Antibody variants against the conjugal transfer protein TraJ

A lone arginine, flanked by aspartates one helical turn to either side, marks this site on the bacterial conjugal transfer protein TraJ. Around it, two helices and their connecting loop present a mixture of leucines, alanines and charged residues. The binder is an antibody Fv. All structures and effects on binding described here are computed, and none is measured.

Target sequence: MATDRIKVETYLNETEFSRLKELSAQLKLSRSELFRRLLMNSPLPNARDFEAAQAILDMLQINADLARLGNLLKLALDEPLSADLLRKYDDLAATIKSTQDELKDVVRKIDRTIARGAK

Starting design: VH: QVQLVQSGAEVKKPGASVKVSCKASGYTFSTKLIHWVRQAPGQGLEWMGRIAVELGYAKYAPRLQDRVTMTRDTSTSTVYMELSSLRSEDTAVYYCARFSDDPVSMLYWGQGTTVTVSS VL: DVVMTQSPLSLPVTLGQPASISCKSSQSLVNEDGITRLNWFQQRPGQSPRRLIYEVSKRDSGVPDRFSGSGSGTDFTLKISRVEAEDVGVYYCMQSLLERPTFGQGTRLEIK

Here is the predicted structure of the unmutated complex.
Amino acid sequence: MATDRIKVETYLNETEFSRLKELSAQLKLSRSELFRRLLMNSPLPNARDFEAAQAILDMLQINADLARLGNLLKLALDEPLSADLLRKYDDLAATIKSTQDELKDVVRKIDRTIARGAK
Amino acid sequence: QVQLVQSGAEVKKPGASVKVSCKASGYTFSTKLIHWVRQAPGQGLEWMGRIAVELGYAKYAPRLQDRVTMTRDTSTSTVYMELSSLRSEDTAVYYCARFSDDPVSMLYWGQGTTVTVSS
Amino acid sequence: DVVMTQSPLSLPVTLGQPASISCKSSQSLVNEDGITRLNWFQQRPGQSPRRLIYEVSKRDSGVPDRFSGSGSGTDFTLKISRVEAEDVGVYYCMQSLLERPTFGQGTRLEIK
């Protein structure tokens, strides 16, 4: 019961420690887990791939917000409307759909870039 | 060439249902709002309802709302109007139409679909 | 709902003579931008309706200039300066102010 893990200590200069903090934050890994993955030949997320993954997550959030706007638009369409306002709401629905399609295309392009970069 | 092309004439017995299709061709691929209007023999024009195509959201004339359903298939640029519990007074020519107040946009009526309800 | 009332409902006209059709709405057709949403349609025998006039007086593309529209508020008029044989059919006014459009009863134009 003493832990079956052995404590290891090392010294890092200021540049090395700054980089360690960046990697730990970007990759969402503890310092211990980072070292264990390196030693066990476990795949590490590439920092550029992590930034691309964050961009994908941000775009998926935007798409979810656009879906919520579309649902609010459906509720507004339940109210009596002028023909002019109805036309504007329908144009907005088309714009929301177009924007979602563009976001999906951008996500696919980023995903292909990550695959090439992994080489 | 922009057109709204409707399905062919139908003969139905009272109590049956009819489903009329309206396909956009040409540059109206993104059909935004489609109205359905019918005309009994020798009579004027009666609005039945409209569908906001991108949202799949429809509103109907109060006289018909219990019997009419409007749907769409965006992959084929087609809208549908289904009228159930048919009566002899439902004998009419059924039109789909895109109304536009924009002078650059083109206003289109389908060619009409004759529905005859007879015992 | 906005009620559209046309007169006359039947209009026999001698070829080459003028024709005039009146349309009255149960409420103003002016929107918040000052645009009046009144349209005129022509339906030739056996054909789908065709828009002639929008915004009271603006002719649609390809509509001969013998067709003219006028009016304001609730009272509107479609005029044909010289009726031709191809003008035979039924004419409808329609309001497009509200999400539910409504039509006049129609005016049947015939050559006598």

Numbering runs sequentially along each chain and follows no antibody scheme. Binder residues are marked VH or VL, and all others belong to TraJ. Each round modifies the current lead, initially the starting design, and is compared with it.

1. What does VH K59V do in CDR-H2? Prediction: the modelled interaction gets weaker, and the starting design stays. VH Lys59 hydrogen-bonds to the backbone of TraJ Leu77 and Glu79 and rests against Asp78, where a helix gives way to the loop. The variant cannot be placed reliably on the target. A likely reason is that valine has neither the reach nor the amino group to engage that backbone.

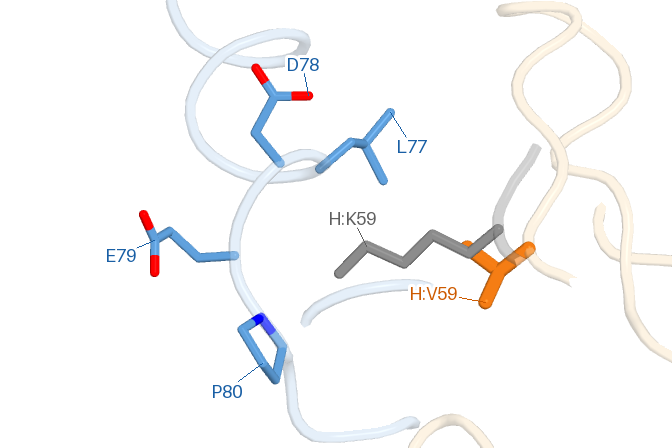
VH K59V is shown near TraJ Leu77, Asp78 and Glu79, with the old side chain gray, the new one orange and target residues blue. Throughout, dashed lines are the polar contacts of just the one model drawn; only those that persist from model to model count as bonds in the text.

2. How does VH's partner chain respond to VL N31K in CDR-L1? Prediction: the substitution is expected to hurt and is dropped. VL Asn31 hydrogen-bonds to TraJ Asp84, while the lysine variant yields no dependable model of the complex. A positive charge might seem suited to an aspartate, but the shorter amide probably fits the spacing better.

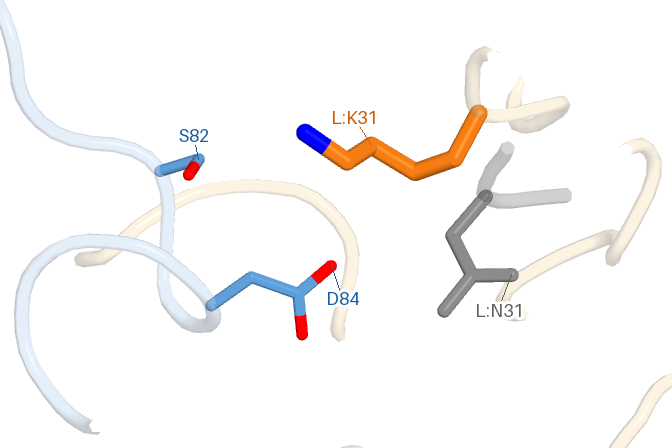
VL N31K is shown beside TraJ Ser82 and Asp84.

3. What follows from pairing VH L55F in CDR-H2 with VH D101E in CDR-H3? Prediction: the calculation disfavors the pair, so neither is kept. VH Leu55 lies against TraJ Lys74, Leu77 and Ala93, whereas VH Asp101 only grazes Arg87. Both replacements are larger and could crowd the interface, but their positions are uncertain and their effects cannot be separated.

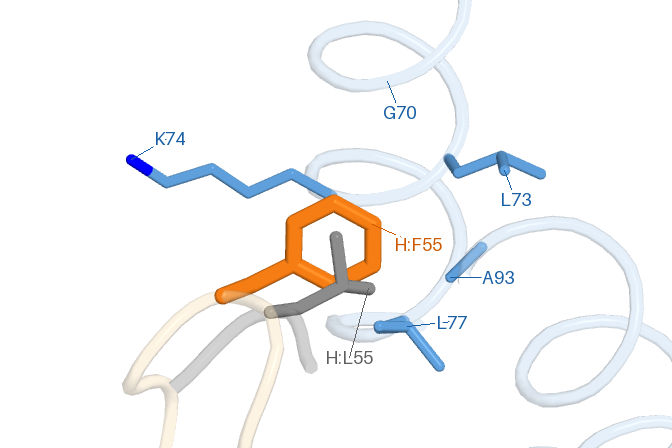
VH L55F appears with TraJ Leu73, Lys74, Leu77 and Ala93.

4. What is the effect of VL S96W in CDR-L3? Prediction: the modelled interaction is essentially unchanged, and the starting design remains the current lead. VL Ser96 hardly reaches TraJ Ala83, and tryptophan settles against it. Elsewhere, VH Leu33 gains a backbone hydrogen bond to Asp90, while VH Glu54 loses contact with Ala94 and VH Leu55 with Ala93. These gains and losses may cancel.

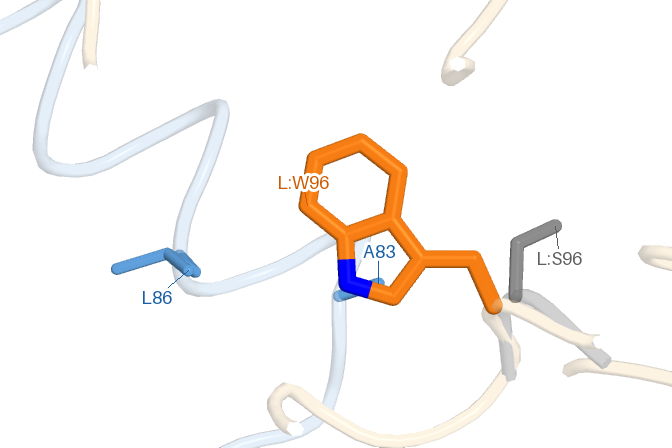
VL S96W is drawn with TraJ Ala83 and Leu86.

5. How does VH E54A fare in CDR-H2? Prediction: it is expected to enhance affinity greatly, and this variant becomes the current lead. VH Glu54 touches TraJ Ala94, whereas alanine sits against Ala93. Hydrogen bonds form from the VH Leu33 backbone to Asp90 and from VH Arg50 to the Leu77 backbone, and VH Tyr57 meets Lys74, although VH Arg50 and VH Lys59 give up some earlier contacts. A small, neutral side chain plausibly fits closer to this helix and avoids bringing negative charge toward Asp90 and Asp91.

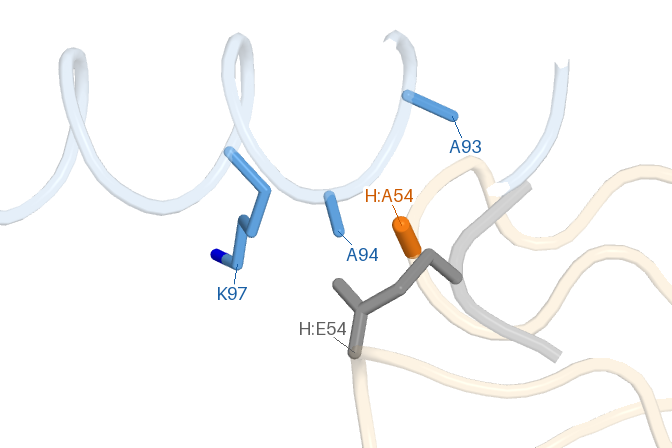
VH E54A is shown near TraJ Ala93, Ala94 and Lys97.

6. What happens when VH A54N comes with VL S96F? Prediction: the variant is far inferior by the score and is set aside. In the current lead, VH Ala54 contacts TraJ Ala93 and VL Ser96 just brushes Ala83. No trustworthy arrangement emerges for the variant. Since tryptophan is tolerated at VL 96 in round 4, suspicion falls on the larger, polar residue at VH 54, though this round does not isolate it.

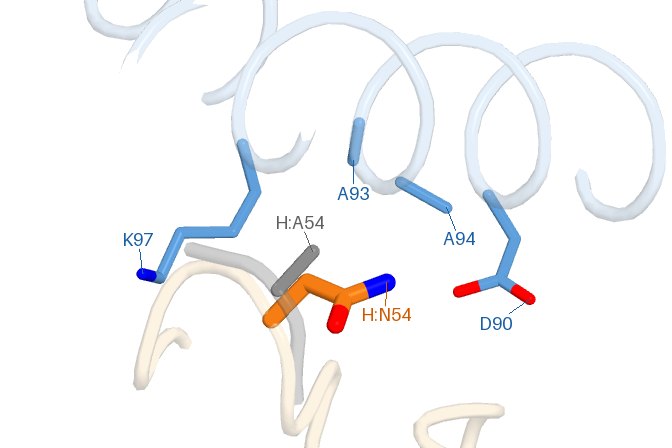
VH A54N appears beside TraJ Asp90, Ala93, Ala94 and Lys97.

7. What comes of combining VH L33I in CDR-H1 with VH L55F? Prediction: the pair is expected to reduce affinity, and both leucines stay. VH Ile33 still contacts TraJ Leu86 and Asp90 but lacks the backbone hydrogen bond to Asp90. VH Phe55 keeps Ala93 and loses the leucine's contacts with Leu73 and Lys74. New packing by VH Lys59 on Asp78 and VH Asp101 on Arg87 does not compensate. Both substitutions preserve hydrophobicity, which suggests that shape matters at one or both positions.

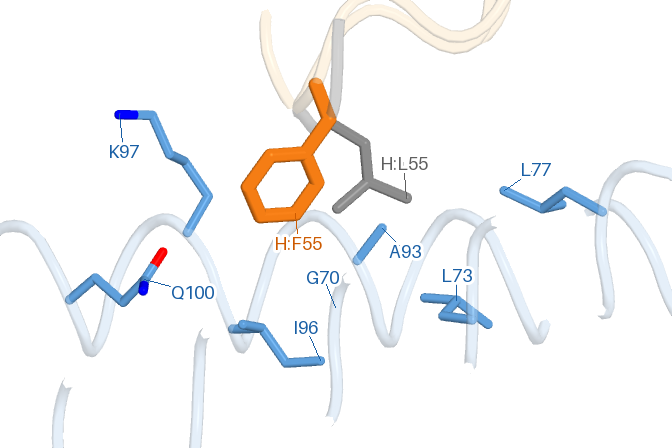
VH L55F is drawn among TraJ Leu73, Leu77, Ala93 and Ile96.

8. How do VH R50K and VH Y57K act together in CDR-H2? Prediction: the modelled interaction gets much weaker, and neither is carried forward. VH Arg50 hydrogen-bonds to the TraJ Leu77 backbone, while VH Tyr57 spans Lys74, Leu77 and Asp78 and hydrogen-bonds to that aspartate. The variant's placement is too uncertain to interpret. Flexible lysines probably substitute poorly for the broad ring, the guanidinium group or both.

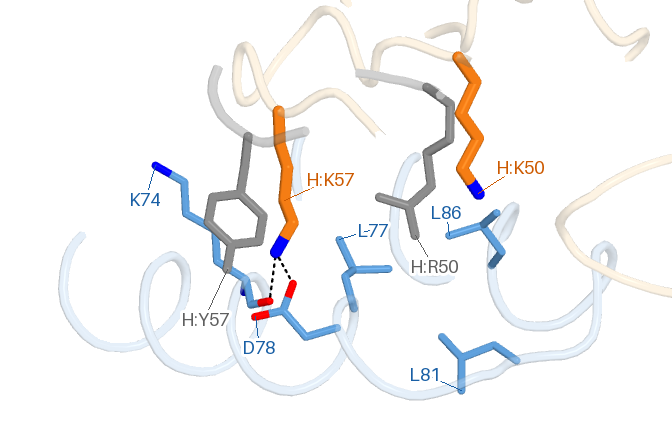
VH R50K and VH Y57K are shown with TraJ Lys74, Leu77, Asp78 and Leu86.

9. What does VH L33H do on its own? Prediction: it is strongly disfavored by the calculation, so leucine remains. Histidine preserves the contacts with TraJ Leu86 and Asp90, including the backbone hydrogen bond, and adds a side-chain bond to Asp90. VH Lys59 also regains its bond to the Leu77 backbone. These contacts do not explain the result, though burying a polar ring beside Leu86 may be costly.

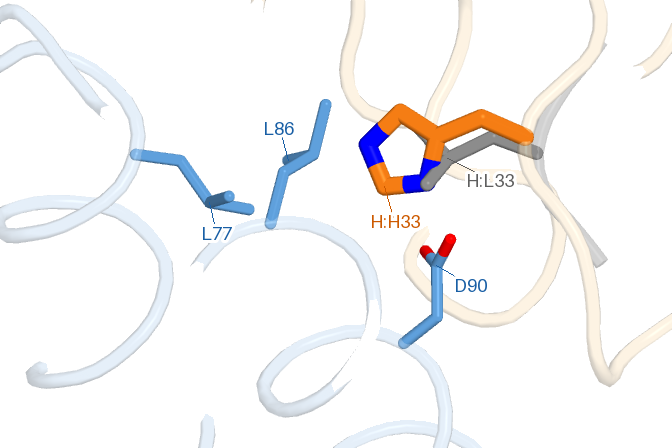
VH L33H appears near TraJ Leu77, Leu86 and Asp90.

10. How does the interface respond to VH L55W? Prediction: the substitution is expected to hurt considerably and is not kept. Tryptophan retains TraJ Ala93 but trades Leu73 and Lys74 for Gly70, and neighbouring VH Ala54 loses its own contact with Ala93. Added contacts from VH Lys59 and VL Glu99 do not offset this. Together with the phenylalanine variants, the result suggests that aromatic rings fit poorly where leucine bridges the two helices.

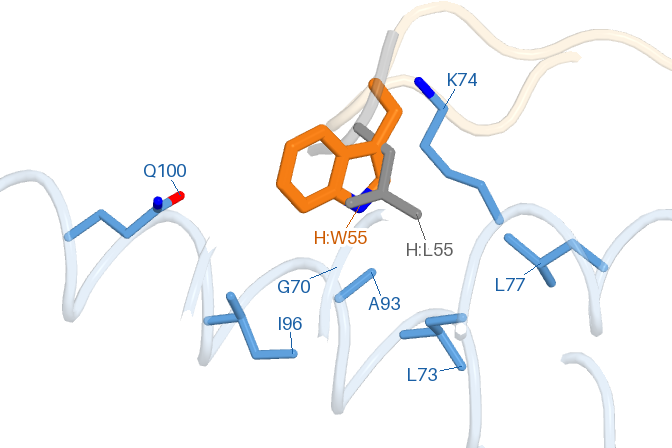
VH L55W is shown among TraJ Gly70, Leu73, Lys74 and Ala93.

11. What is the effect of VH P103D in CDR-H3? Prediction: the modelled interaction gets stronger, and the substitution joins VH E54A in the current lead. VH Pro103 has no persistent contact with TraJ, whereas the aspartate hydrogen-bonds through its backbone to Arg87. VH Asp101 gains a backbone bond to the same arginine, and VH Val104 comes against Asp84. Removing proline may let the loop adjust around Arg87, and the negative charge may add attraction, although no salt bridge is seen.

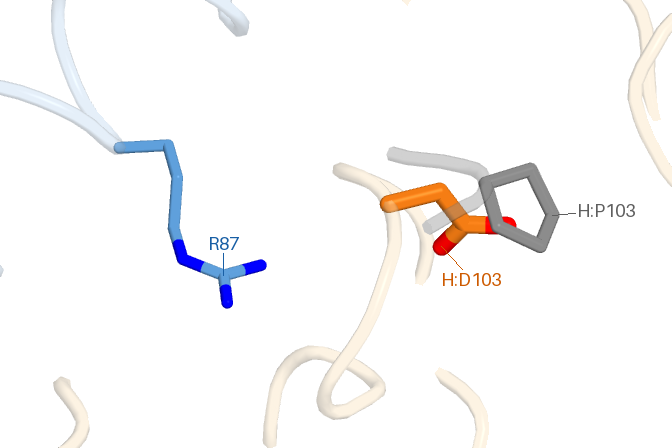
VH P103D is drawn beside TraJ Arg87.

12. What happens with VH Y57D plus VL L98M in CDR-L3? Prediction: the pair is expected to reduce affinity sharply and is dropped. VH Asp57 still touches TraJ Lys74 and Leu77, but it puts a negative charge next to Asp78, where tyrosine offers a hydrogen bond. Backbone bonds from VH Ser100 and VH Asp101 to Arg87 also disappear. At VL 98, leucine and methionine alike only skim Leu81, Ser82 and Ala83, so repulsion at VH 57 is the likelier, though unproven, cause.

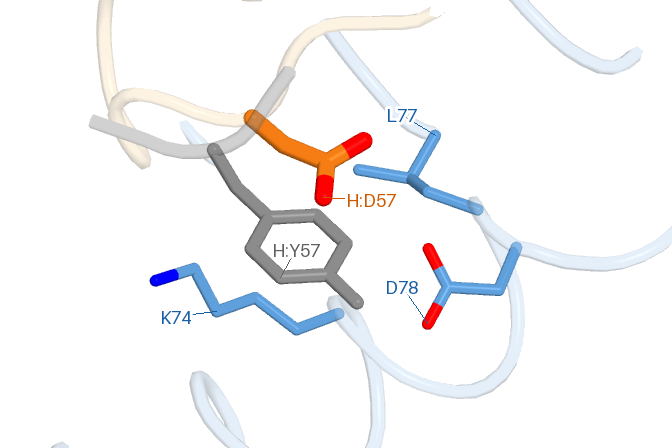
VH Y57D appears with TraJ Lys74, Leu77 and Asp78.

13. How do VH A54F and VH V104E fare together? Prediction: the calculation heavily disfavors them, and the current lead stands. VH Ala54 rests on TraJ Ala93, and VH Val104 in CDR-H3 lies against Ala83, Asp84 and Arg87. The variant has no reliable bound structure. Phenylalanine may be too bulky, and glutamate may be repelled by Asp84 despite the nearby arginine, but either or both could be responsible.

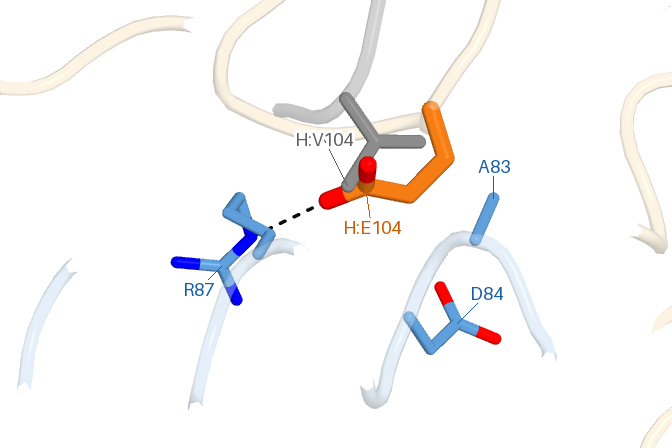
VH V104E is shown near TraJ Ala83, Asp84 and Arg87.

14. What results from VH S30T in CDR-H1 with VH A52I in CDR-H2? Prediction: the variant is superior by the score, and both substitutions enter the current lead. VH Thr30, like the serine, scarcely reaches TraJ Ala94 and Lys97. VH Ile52 turns alanine's marginal contact with Leu77 and Asp90 into steady packing. VH Lys59 takes over from VH Arg50 in bonding to the Leu77 backbone and also meets Asp78, while VL Glu99 gains contact with Pro80. Filling space at VH 52 is a plausible explanation, but neither substitution is tested alone.

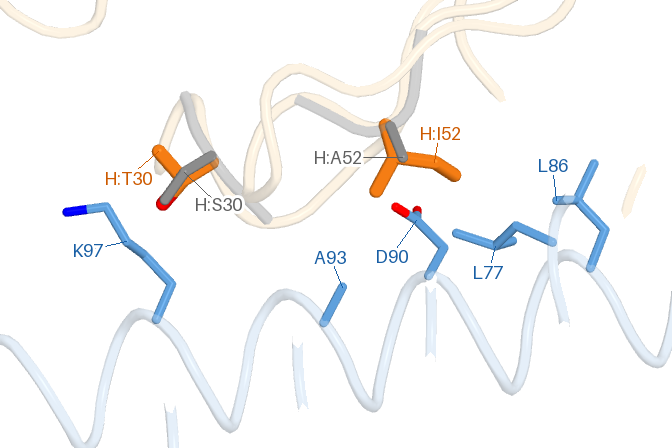
VH A52I and VH S30T are drawn with TraJ Leu77, Asp90, Ala93 and Lys97.

15. What does VL S96T do? Prediction: expected affinity is about the same, so serine stays. Threonine, like serine, makes only glancing contact with TraJ Ala83, and VL Glu99 loses its contact with Pro80. As in round 4, this position seems to contribute little.

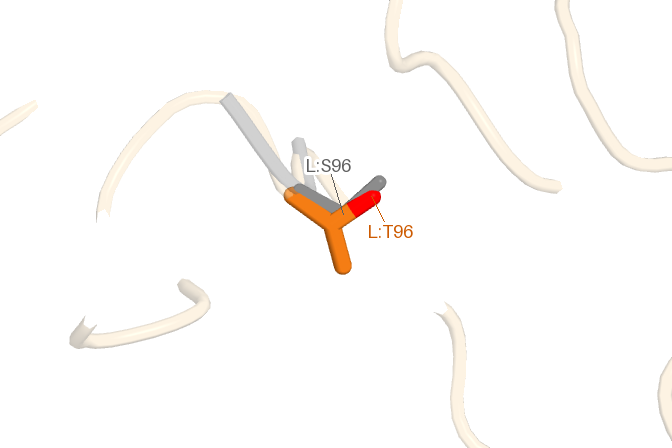
VL S96T is shown with no TraJ residue close enough to draw.

16. How does VL R37H fare in CDR-L1? Prediction: the variant is roughly level by the score, and arginine is retained. The salt bridge from VL Arg37 to TraJ Asp84 becomes a hydrogen bond from histidine, and VH Lys59 loses its bond to the Asp78 backbone. A hydrogen-bonding partner for Asp84 appears sufficient here, even without a full positive charge.

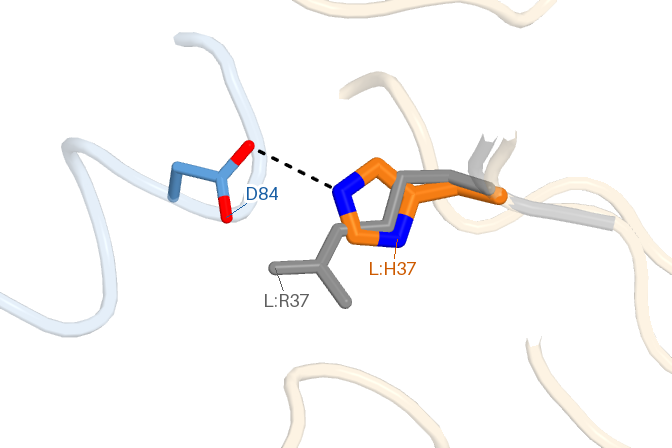
VL R37H appears beside TraJ Asp84.

The best design overall comes from round 14 and carries VH S30T, A52I, E54A and P103D. It is far superior to the start by the score, and its interface is predicted with confidence.

Final design: VH: QVQLVQSGAEVKKPGASVKVSCKASGYTFTTKLIHWVRQAPGQGLEWMGRIIVALGYAKYAPRLQDRVTMTRDTSTSTVYMELSSLRSEDTAVYYCARFSDDDVSMLYWGQGTTVTVSS VL: DVVMTQSPLSLPVTLGQPASISCKSSQSLVNEDGITRLNWFQQRPGQSPRRLIYEVSKRDSGVPDRFSGSGSGTDFTLKISRVEAEDVGVYYCMQSLLERPTFGQGTRLEIK

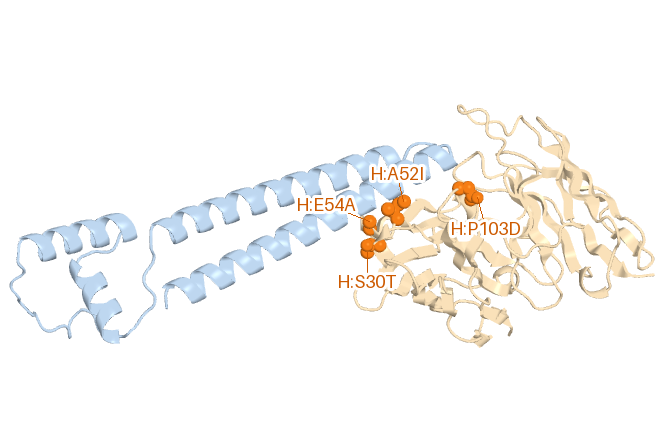
The final complex shows TraJ in pale blue and the binder in pale orange, with side chains that differ from the start as orange spheres.

Against the two TraJ helices, the predictions favor closely fitted aliphatic side chains: VH Ala54 on Ala93, VH Leu55 across Leu73, Lys74 and Ala93, and VH Leu33 on Leu86 and Asp90. VH Ile52, favored together with VH Thr30, extends this surface over Leu77. Beside it, the preferred residues are tyrosine at VH 57, which combines packing with a hydrogen bond to Asp78, and lysine at VH 59, a long donor that reaches the backbone from Leu77 to Glu79.

Around TraJ Arg87, the predictions favor a CDR-H3 whose backbone engages the arginine, with aspartate replacing proline at VH 103 and VH Val104 packed alongside. Asp84 is best met by VL Asn31 and either arginine or histidine at VL 37. VL Leu97 and VL Glu99 supply backbone bonds to Ala83 and Leu81, while VL 96 tolerates quite different sizes.

The calculations argue against glutamate at VH 54, histidine at VH 33, tryptophan at VH 55, valine at VH 59 and lysine at VL 31. Paired substitutions also cast doubt on asparagine or phenylalanine at VH 54, phenylalanine at VH 55, either charge at VH 57 and an acid at VH 104. On this surface, fit appears to be a better guide to predicted affinity than added bulk or an extra hydrogen bond.